Fitting a minibinder to the antitoxin HicB

A tryptophan stands out on one face of HicB, an antitoxin from Lactobacillus. It shares a helix with several acidic residues, beside a loop and strands that offer both greasy and charged side chains. Here a 94-residue minibinder is mutated against that surface. All structures and binding outcomes come from prediction, not measurement.

The target sequence: MKNKVLYPVIAKEYNDDGHYFVVTSPNVQGMIVEGDTLEEAIEEASFDIADWFEVKGKIEKVADPSKWHLEKDEKLVYVPVNLTNFYKKYGKTVRKNISVPEYLANWAKENKINVSRVASDALKALQEQRA

The starting binder: SKFRRVLKAAKEEFKKEMGESEEVEEFLDELIEEADGDNKEIQEELEEELEEVIEEAEEELEETDDEDEKKFFQYLIDMLVFLLAQLRRIMAAQ

This is the structural model for those sequences.
Amino acid sequence: MKNKVLYPVIAKEYNDDGHYFVVTSPNVQGMIVEGDTLEEAIEEASFDIADWFEVKGKIEKVADPSKWHLEKDEKLVYVPVNLTNFYKKYGKTVRKNISVPEYLANWAKENKINVSRVASDALKALQEQRA
Amino acid sequence: SKFRRVLKAAKEEFKKEMGESEEVEEFLDELIEEADGDNKEIQEELEEELEEVIEEAEEELEETDDEDEKKFFQYLIDMLVFLLAQLRRIMAAQ
């Protein structure tokens, strides 16, 4: 399960209001972002694409852009999109067998602790700490 | 301004994808004229205008049975939602 995906977009360079870049994608209807540099425009696109996946509730397959017809001053660029928030919201739950000290297992049972939730929260916290 | 740049690009992209629409072009031209610099009060007005037009476009989308009009309003809504999201990021960065 990869934490990032490279997603194809189209970048176009502009000089009509200073020098800047605009990013669009045939696969992401209506997305238009800009940046003073290509790096900034790519970053803005990454936010929009990540949000788009979250809204749709699925990660759209990476389109094959080899057949896109690029206009003058357009270039194909791949944007790294962070999937961490998508997986936090929509990730599947799996079963894992664990062993815990008996005194903690008894305490958790007496206090109606959701052990699965505690384990998930602890793993999330550890993952963020080591990121 | 950064938002003005994206509005100009949106006007070009909308025309390319959906064809000429005097109403949409006049609306975007008005936003382009308003989007002068990084004034927060103007940005808040732009935010409210975008929200209002999105709501109006959503109503038009629900009322039409014409497939070409459905595509037109859906593209417009999708574009305006992305523009609104970008405006909010610009405002948050200030």
């Amino acid at each position: 399960m990869k934490n990032k995906v490279l997603y194809p977009v189209i970048a176009k360079e502009y000089n009509d209001d200073g020098h800047y870049f605009v990013v669009t994608s045939p696969n992401v209807q209506g997305m238009i972002v800009e940046g003073d540099t290509l790096e900034e425009a790519i970053e803005e696109a990454s936010f929009d694409i990540a949000d788009w996946f979250e809204v749709k509730g699925k990660i759209e397959k990476v389109a094959d852009p080899s057949k896109w017809h690029l206009e003058k001053d357009e270039k194909l660029v791949y944007v790294p999109v962070n999937l961490t928030n998508f997986y936090k919201k929509y990730g599947k739950t799996v079963r894992k067998n664990i062993s815990v000290p008996e005194y903690l297992a008894n305490w958790a049972k007496e206090n109606k602790i959701n052990v699965s939730r505690v384990a998930s929260d602890a793993l999330k916290a550890l993952q963020e700490q080591r990121a | 301004s950064k938002f003005r740049r994206v509005l100009k690009a949106a006007k070009e992209e909308f025309k390319k994808e959906m064809g000429e629409s005097e109403e949409v072009e006049e609306f975007l031209d008005e936003l382009i004229e308003e989007a002068d610099g990084d004034n927060k009060e103007i940005q808040e007005e732009l935010e409210e205008e975008l929200e209002e037009v999105i709501e109006e476009a959503e109503e038009e989308l629900e009322e039409t049975d014409d497939e070409d009009e459905k595509k037109f309003f859906q593209y417009l809504i999708d574009m305006l939602v992305f523009l609104l999201a970008q405006l909010r990021r610009i405002m948050a960065a200030q």

The binder's first helix lies across target residues Y20, V22, I32 and E34. Its fourth helix meets the target loop around Q29 and the helix bearing E44, D48 and that tryptophan, W52. Each candidate is built from and compared with the parent sequence, the best design so far.

F82L+Q86E, in the fourth helix, gives a predicted loss. Binder F82 rests against target V28, G30, M31, D48 and W52, and leucine gives up V28 and D48. The new glutamate leaves target V33 and sits near the acids E34, E44 and D48. Thinner packing and charge repulsion could both contribute.

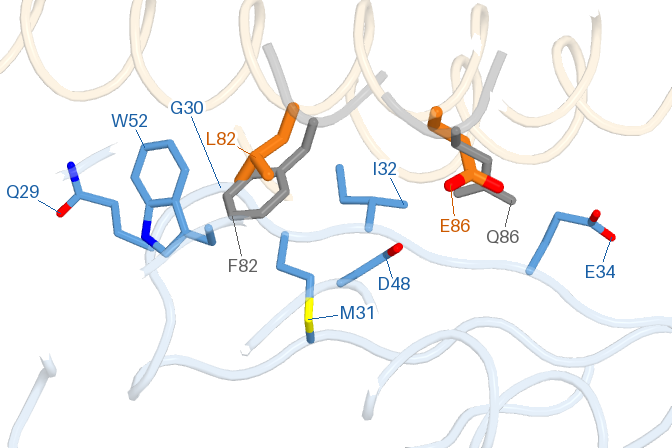
F82L+Q86E, with old side chains in gray, new ones in orange, and target residues including M31, E34, D48 and W52 in blue. Only one of the repeated predictions is pictured each time, with dashes for its possible hydrogen bonds; the discussion ignores those that don't recur across predictions.

With Y75H+M79N, predicted affinity falls. Histidine only grazes target Q29, where the tyrosine was seated, and asparagine loses the methionine's contact with target I32. Binder D78 also lets go of Q29, suggesting a looser hold on the whole loop.

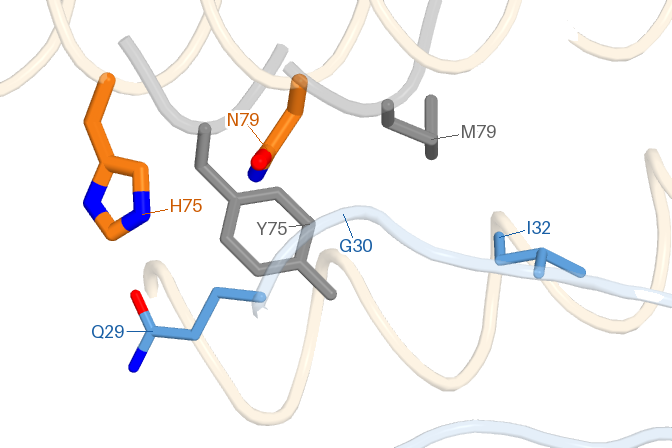
Y75H+M79N beside target Q29, G30 and I32.

F82R is computed to be unfavorable. Arginine forms a salt bridge with target D48 and a hydrogen bond to the Q29 backbone, but it loses V28, and binder D78 separates from Q29. The polar gains apparently cannot replace an aromatic ring here.

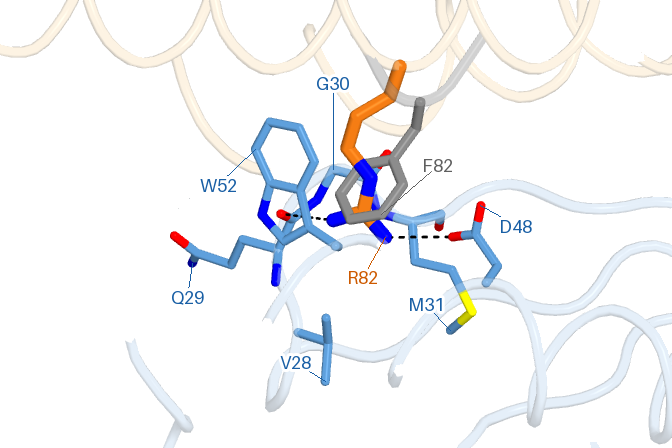
F82R among target V28, Q29, M31, D48 and W52.

Y75N brings a large predicted loss. Asparagine still touches target Q29, but binder D78 loses its hydrogen bond there, and binder F82 shifts from target D48 toward Q29. The tyrosine's bulk may help keep its neighbors in place.

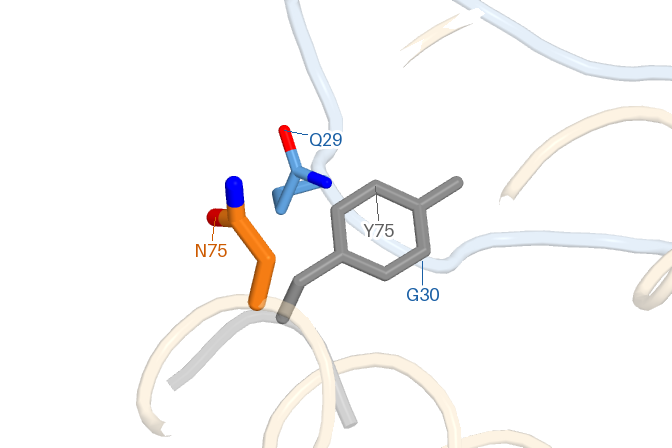
Y75N next to target Q29 and G30.

With V6L+E13N, in the first helix, the modelled interface improves. Leucine keeps valine's contacts with target I32 and E34 and also reaches V33. Asparagine retains target T24 but leaves I32, whose backbone gains a hydrogen bond from binder Q86. Fuller hydrophobic packing is a plausible cause, though neither mutation is tested alone. Both enter the parent sequence.

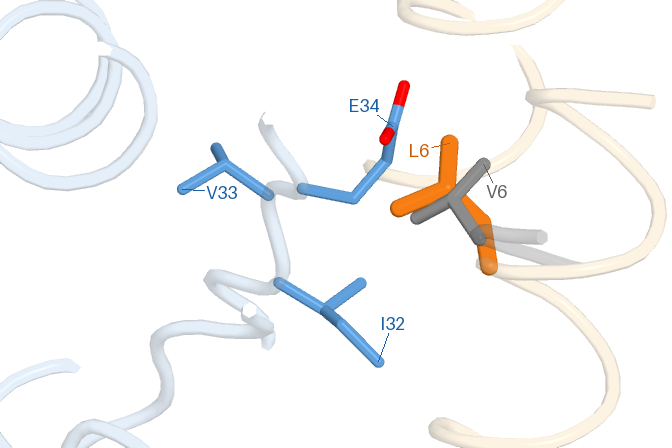
V6L against target I32, V33 and E34.

D78I+F82L is predicted to weaken binding sharply. Isoleucine cannot make the aspartate's hydrogen bond to target Q29 and lies against W52 and K56. Leucine exchanges target G30 and D48 for D51. Both side chains lose touch with part of the loop, which may explain the cost.

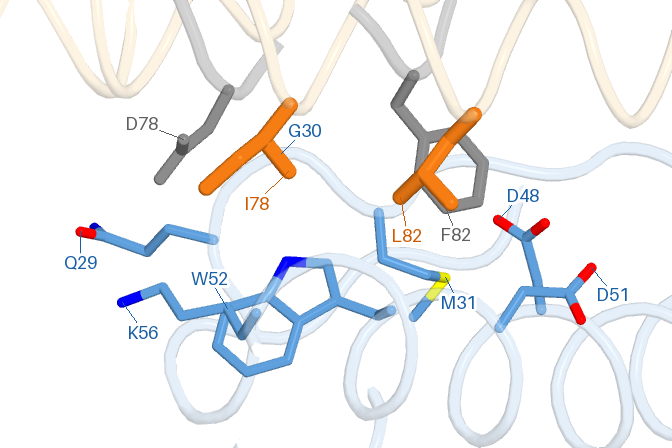
D78I+F82L with target Q29, G30, D48, D51, W52 and K56.

For K2Y+R5K, predicted affinity falls. Tyrosine replaces a salt bridge to target E34 with a hydrogen bond to its backbone. Lysine keeps the arginine's packing, but loses its salt bridges to target E34 and D36 and its bond to the D17 backbone. This acidic patch probably misses the charge pairing.

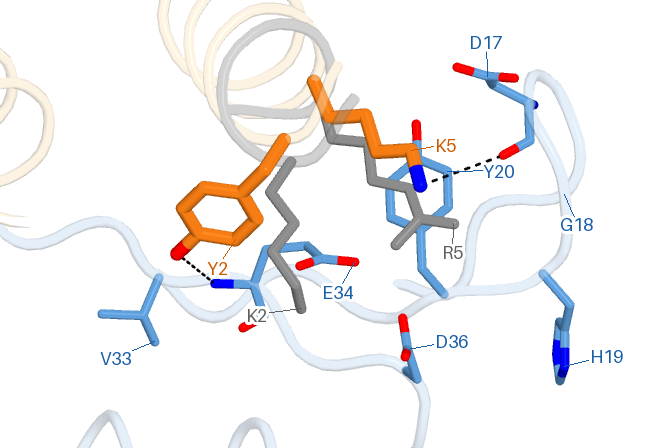
K2Y+R5K near target D17, Y20, E34 and D36.

D36Q, in one of the binder's own loops, is a predicted loss. Neither side chain makes lasting contact with HicB, so the contacts do not explain this result.

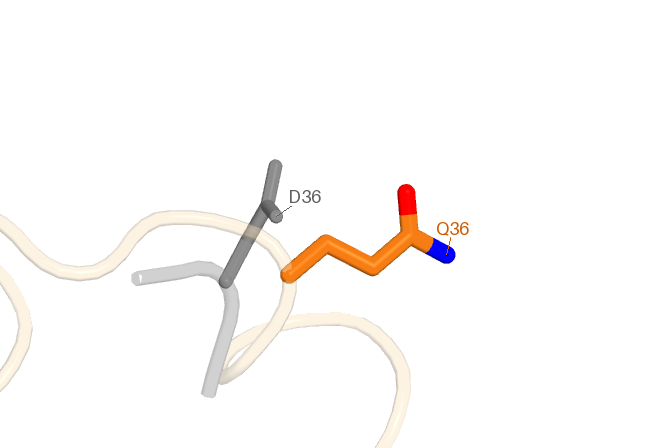
Binder mutation D36Q, with no target residue near enough to draw.

Under Q74L+F82R, the modelled interface deteriorates. Binder position 74 only brushes target Q29, before and after. Arginine again pairs with target D48, now bonding to the G30 backbone, while binder D78 loses its packing against Q29. The outcome agrees with that of F82R alone.

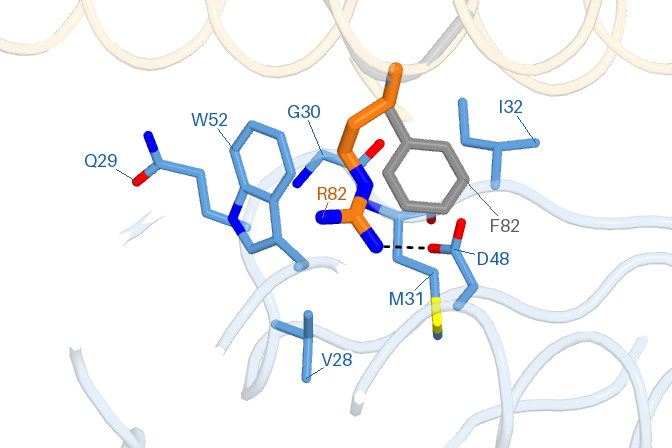
F82R surrounded by target Q29, G30, M31, D48 and W52.

A10K+Q86R is computed to be unfavorable. Lysine reaches the backbone of target G30 and I32, where alanine made little contact, and arginine trades glutamine's bond to I32 for a salt bridge with target E44. Meanwhile binder K2 loses its bridge to target E34, and binder R5 its bond to target D17. The new polar contacts may come at the expense of existing ones.

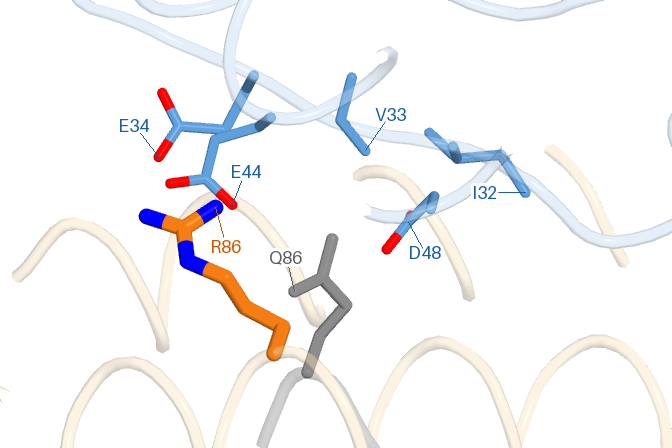
Q86R with target I32, V33, E34, E44 and D48.

Y75T+L83I lowers predicted affinity. Threonine still meets target Q29, while isoleucine loses the leucine's faint contact with target I32. These small changes explain little, although the missing tyrosine ring is again a suspect.

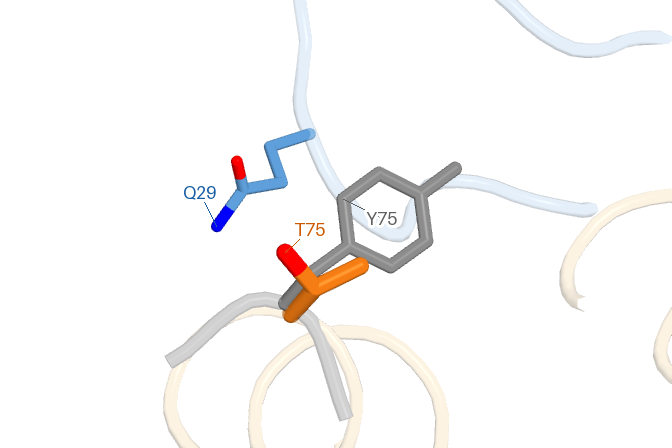
Y75T beside target Q29.

With R5K+Y75T, predicted affinity falls steeply. Lysine keeps the salt bridge to target E34, but not the bridge to D36 or the bond to the D17 backbone. Threonine adds a hydrogen bond to target Q29, which seems insufficient to offset removing both arginine and tyrosine.

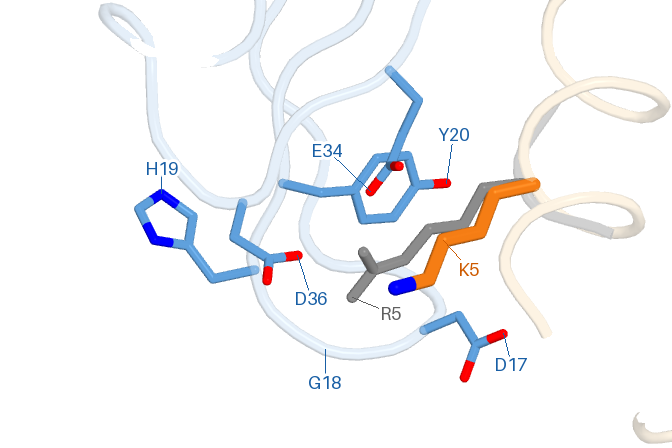
R5K among target D17, Y20, E34 and D36.

E17Q+Y75E produces a large predicted loss. Binder position 17 stays at the fringe, near target P26. Glutamate at 75 still lies against target Q29, but binder D78 and Q86 lose their hydrogen bonds to the loop. This resembles Y75N, though the two mutations cannot be separated here.

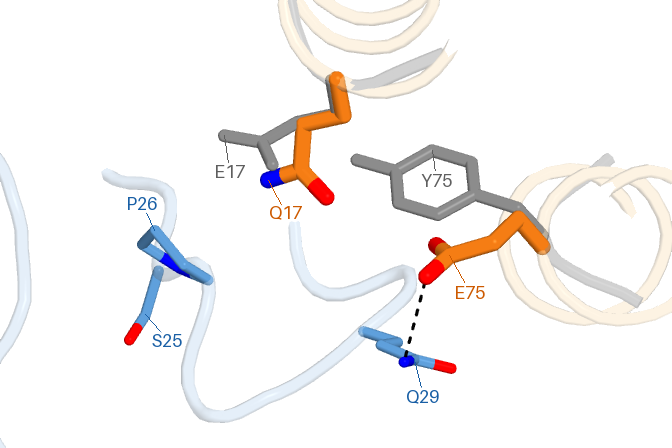
E17Q+Y75E with target S25, P26 and Q29.

Q86F is predicted to strengthen binding. Glutamine's hydrogen bond to the target I32 backbone gives way to a ring lying against V33, E34 and E44. Glutamates have nonpolar stems, and covering these along with the valine probably suits this spot. Elsewhere, among other shifts, binder A10 settles onto target I32 and binder K16 regains target E71. Q86F joins the parent sequence.

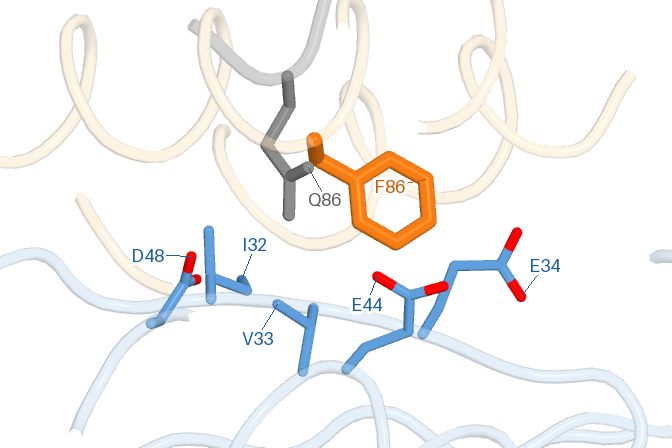
Q86F with target I32, V33, E34, E44 and D48.

With A10W+R89Y, the modelled interface deteriorates markedly. Tryptophan touches target I32, as alanine already does. Binder R89 bridges to target E44 and D48 and leans on F47, whereas tyrosine finds no stable partner. Losing that charged anchor is the likelier cause, though the tryptophan's bulk could contribute.

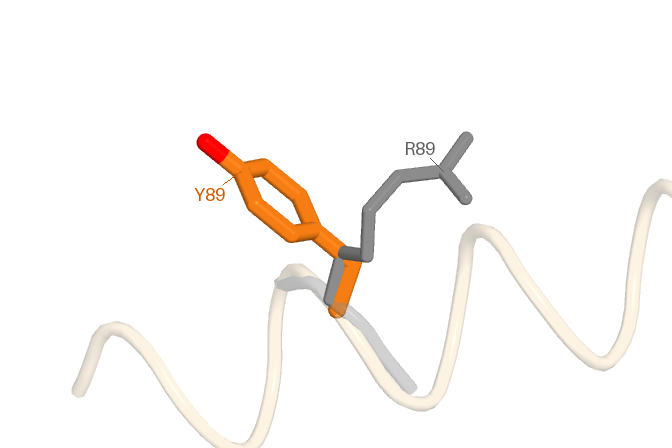
R89Y, with the old binder overlaid on the new pose and no target residue close enough to draw.

R5K+F82L is computed to be strongly unfavorable. Lysine bonds to the target D17 backbone but drops the salt bridges to E34 and D36. Leucine keeps target M31 and D48 while losing V28 and G30. Two conservative-looking swaps thus appear to loosen both helices.

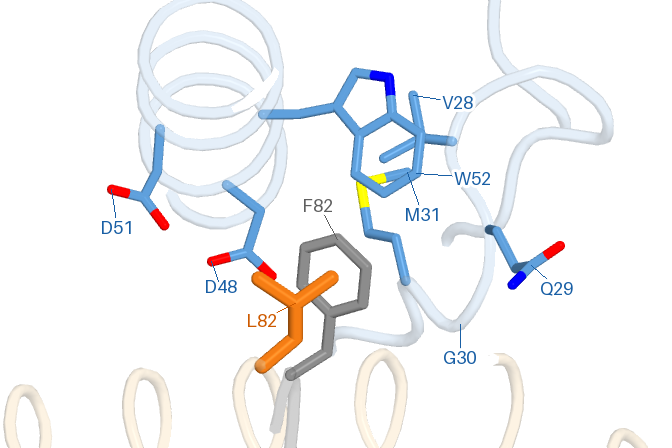
F82L among target V28, G30, M31, D48 and W52.

L6I+M79F gives a predicted loss. Isoleucine, branched closer to the backbone, holds target I32 and V33 but no longer reaches E34. Phenylalanine only skims target G30, against which methionine was nestled. Shape may matter as much as greasiness at these positions.

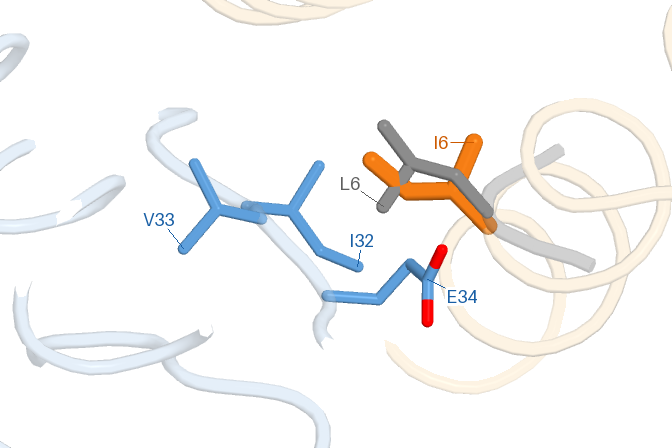
L6I against target I32, V33 and E34.

The best design overall is V6L+E13N+Q86F, a large predicted gain over the start, with a confidently modelled interface.

Its sequence: SKFRRLLKAAKENFKKEMGESEEVEEFLDELIEEADGDNKEIQEELEEELEEVIEEAEEELEETDDEDEKKFFQYLIDMLVFLLAFLRRIMAAQ

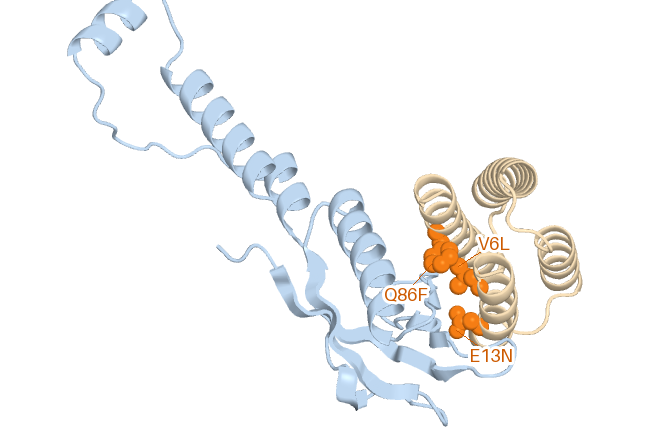
The final complex, with HicB in pale blue, the binder in pale orange and the side chains of V6L+E13N+Q86F as orange spheres.

Against HicB, the predictions favor a hydrophobic center flanked by positive charges. In the binder's fourth helix they favor aromatic rings: Y75 on target Q29 and G30, F82 between that loop and target D48, and F86 over target V33, E34 and E44. Single mutations support each of these choices. Paired mutations suggest, less directly, keeping binder L6 along target I32 to E34, a flexible M79 against the loop, and binder D78 as a hydrogen bond partner for target Q29. They also point to arginine at binder position 5 for target E34 and D36, and at 89 for target E44 and D48.

The predictions disfavor shrinking the rings at binder positions 75 and 82 or replacing them with charges. Charge of either sign at 86, and lysine at 5, appear only in candidates with predicted losses, though always alongside another mutation. A new salt bridge or hydrogen bond is no assurance of a predicted gain on this surface, particularly when it displaces contacts already in place.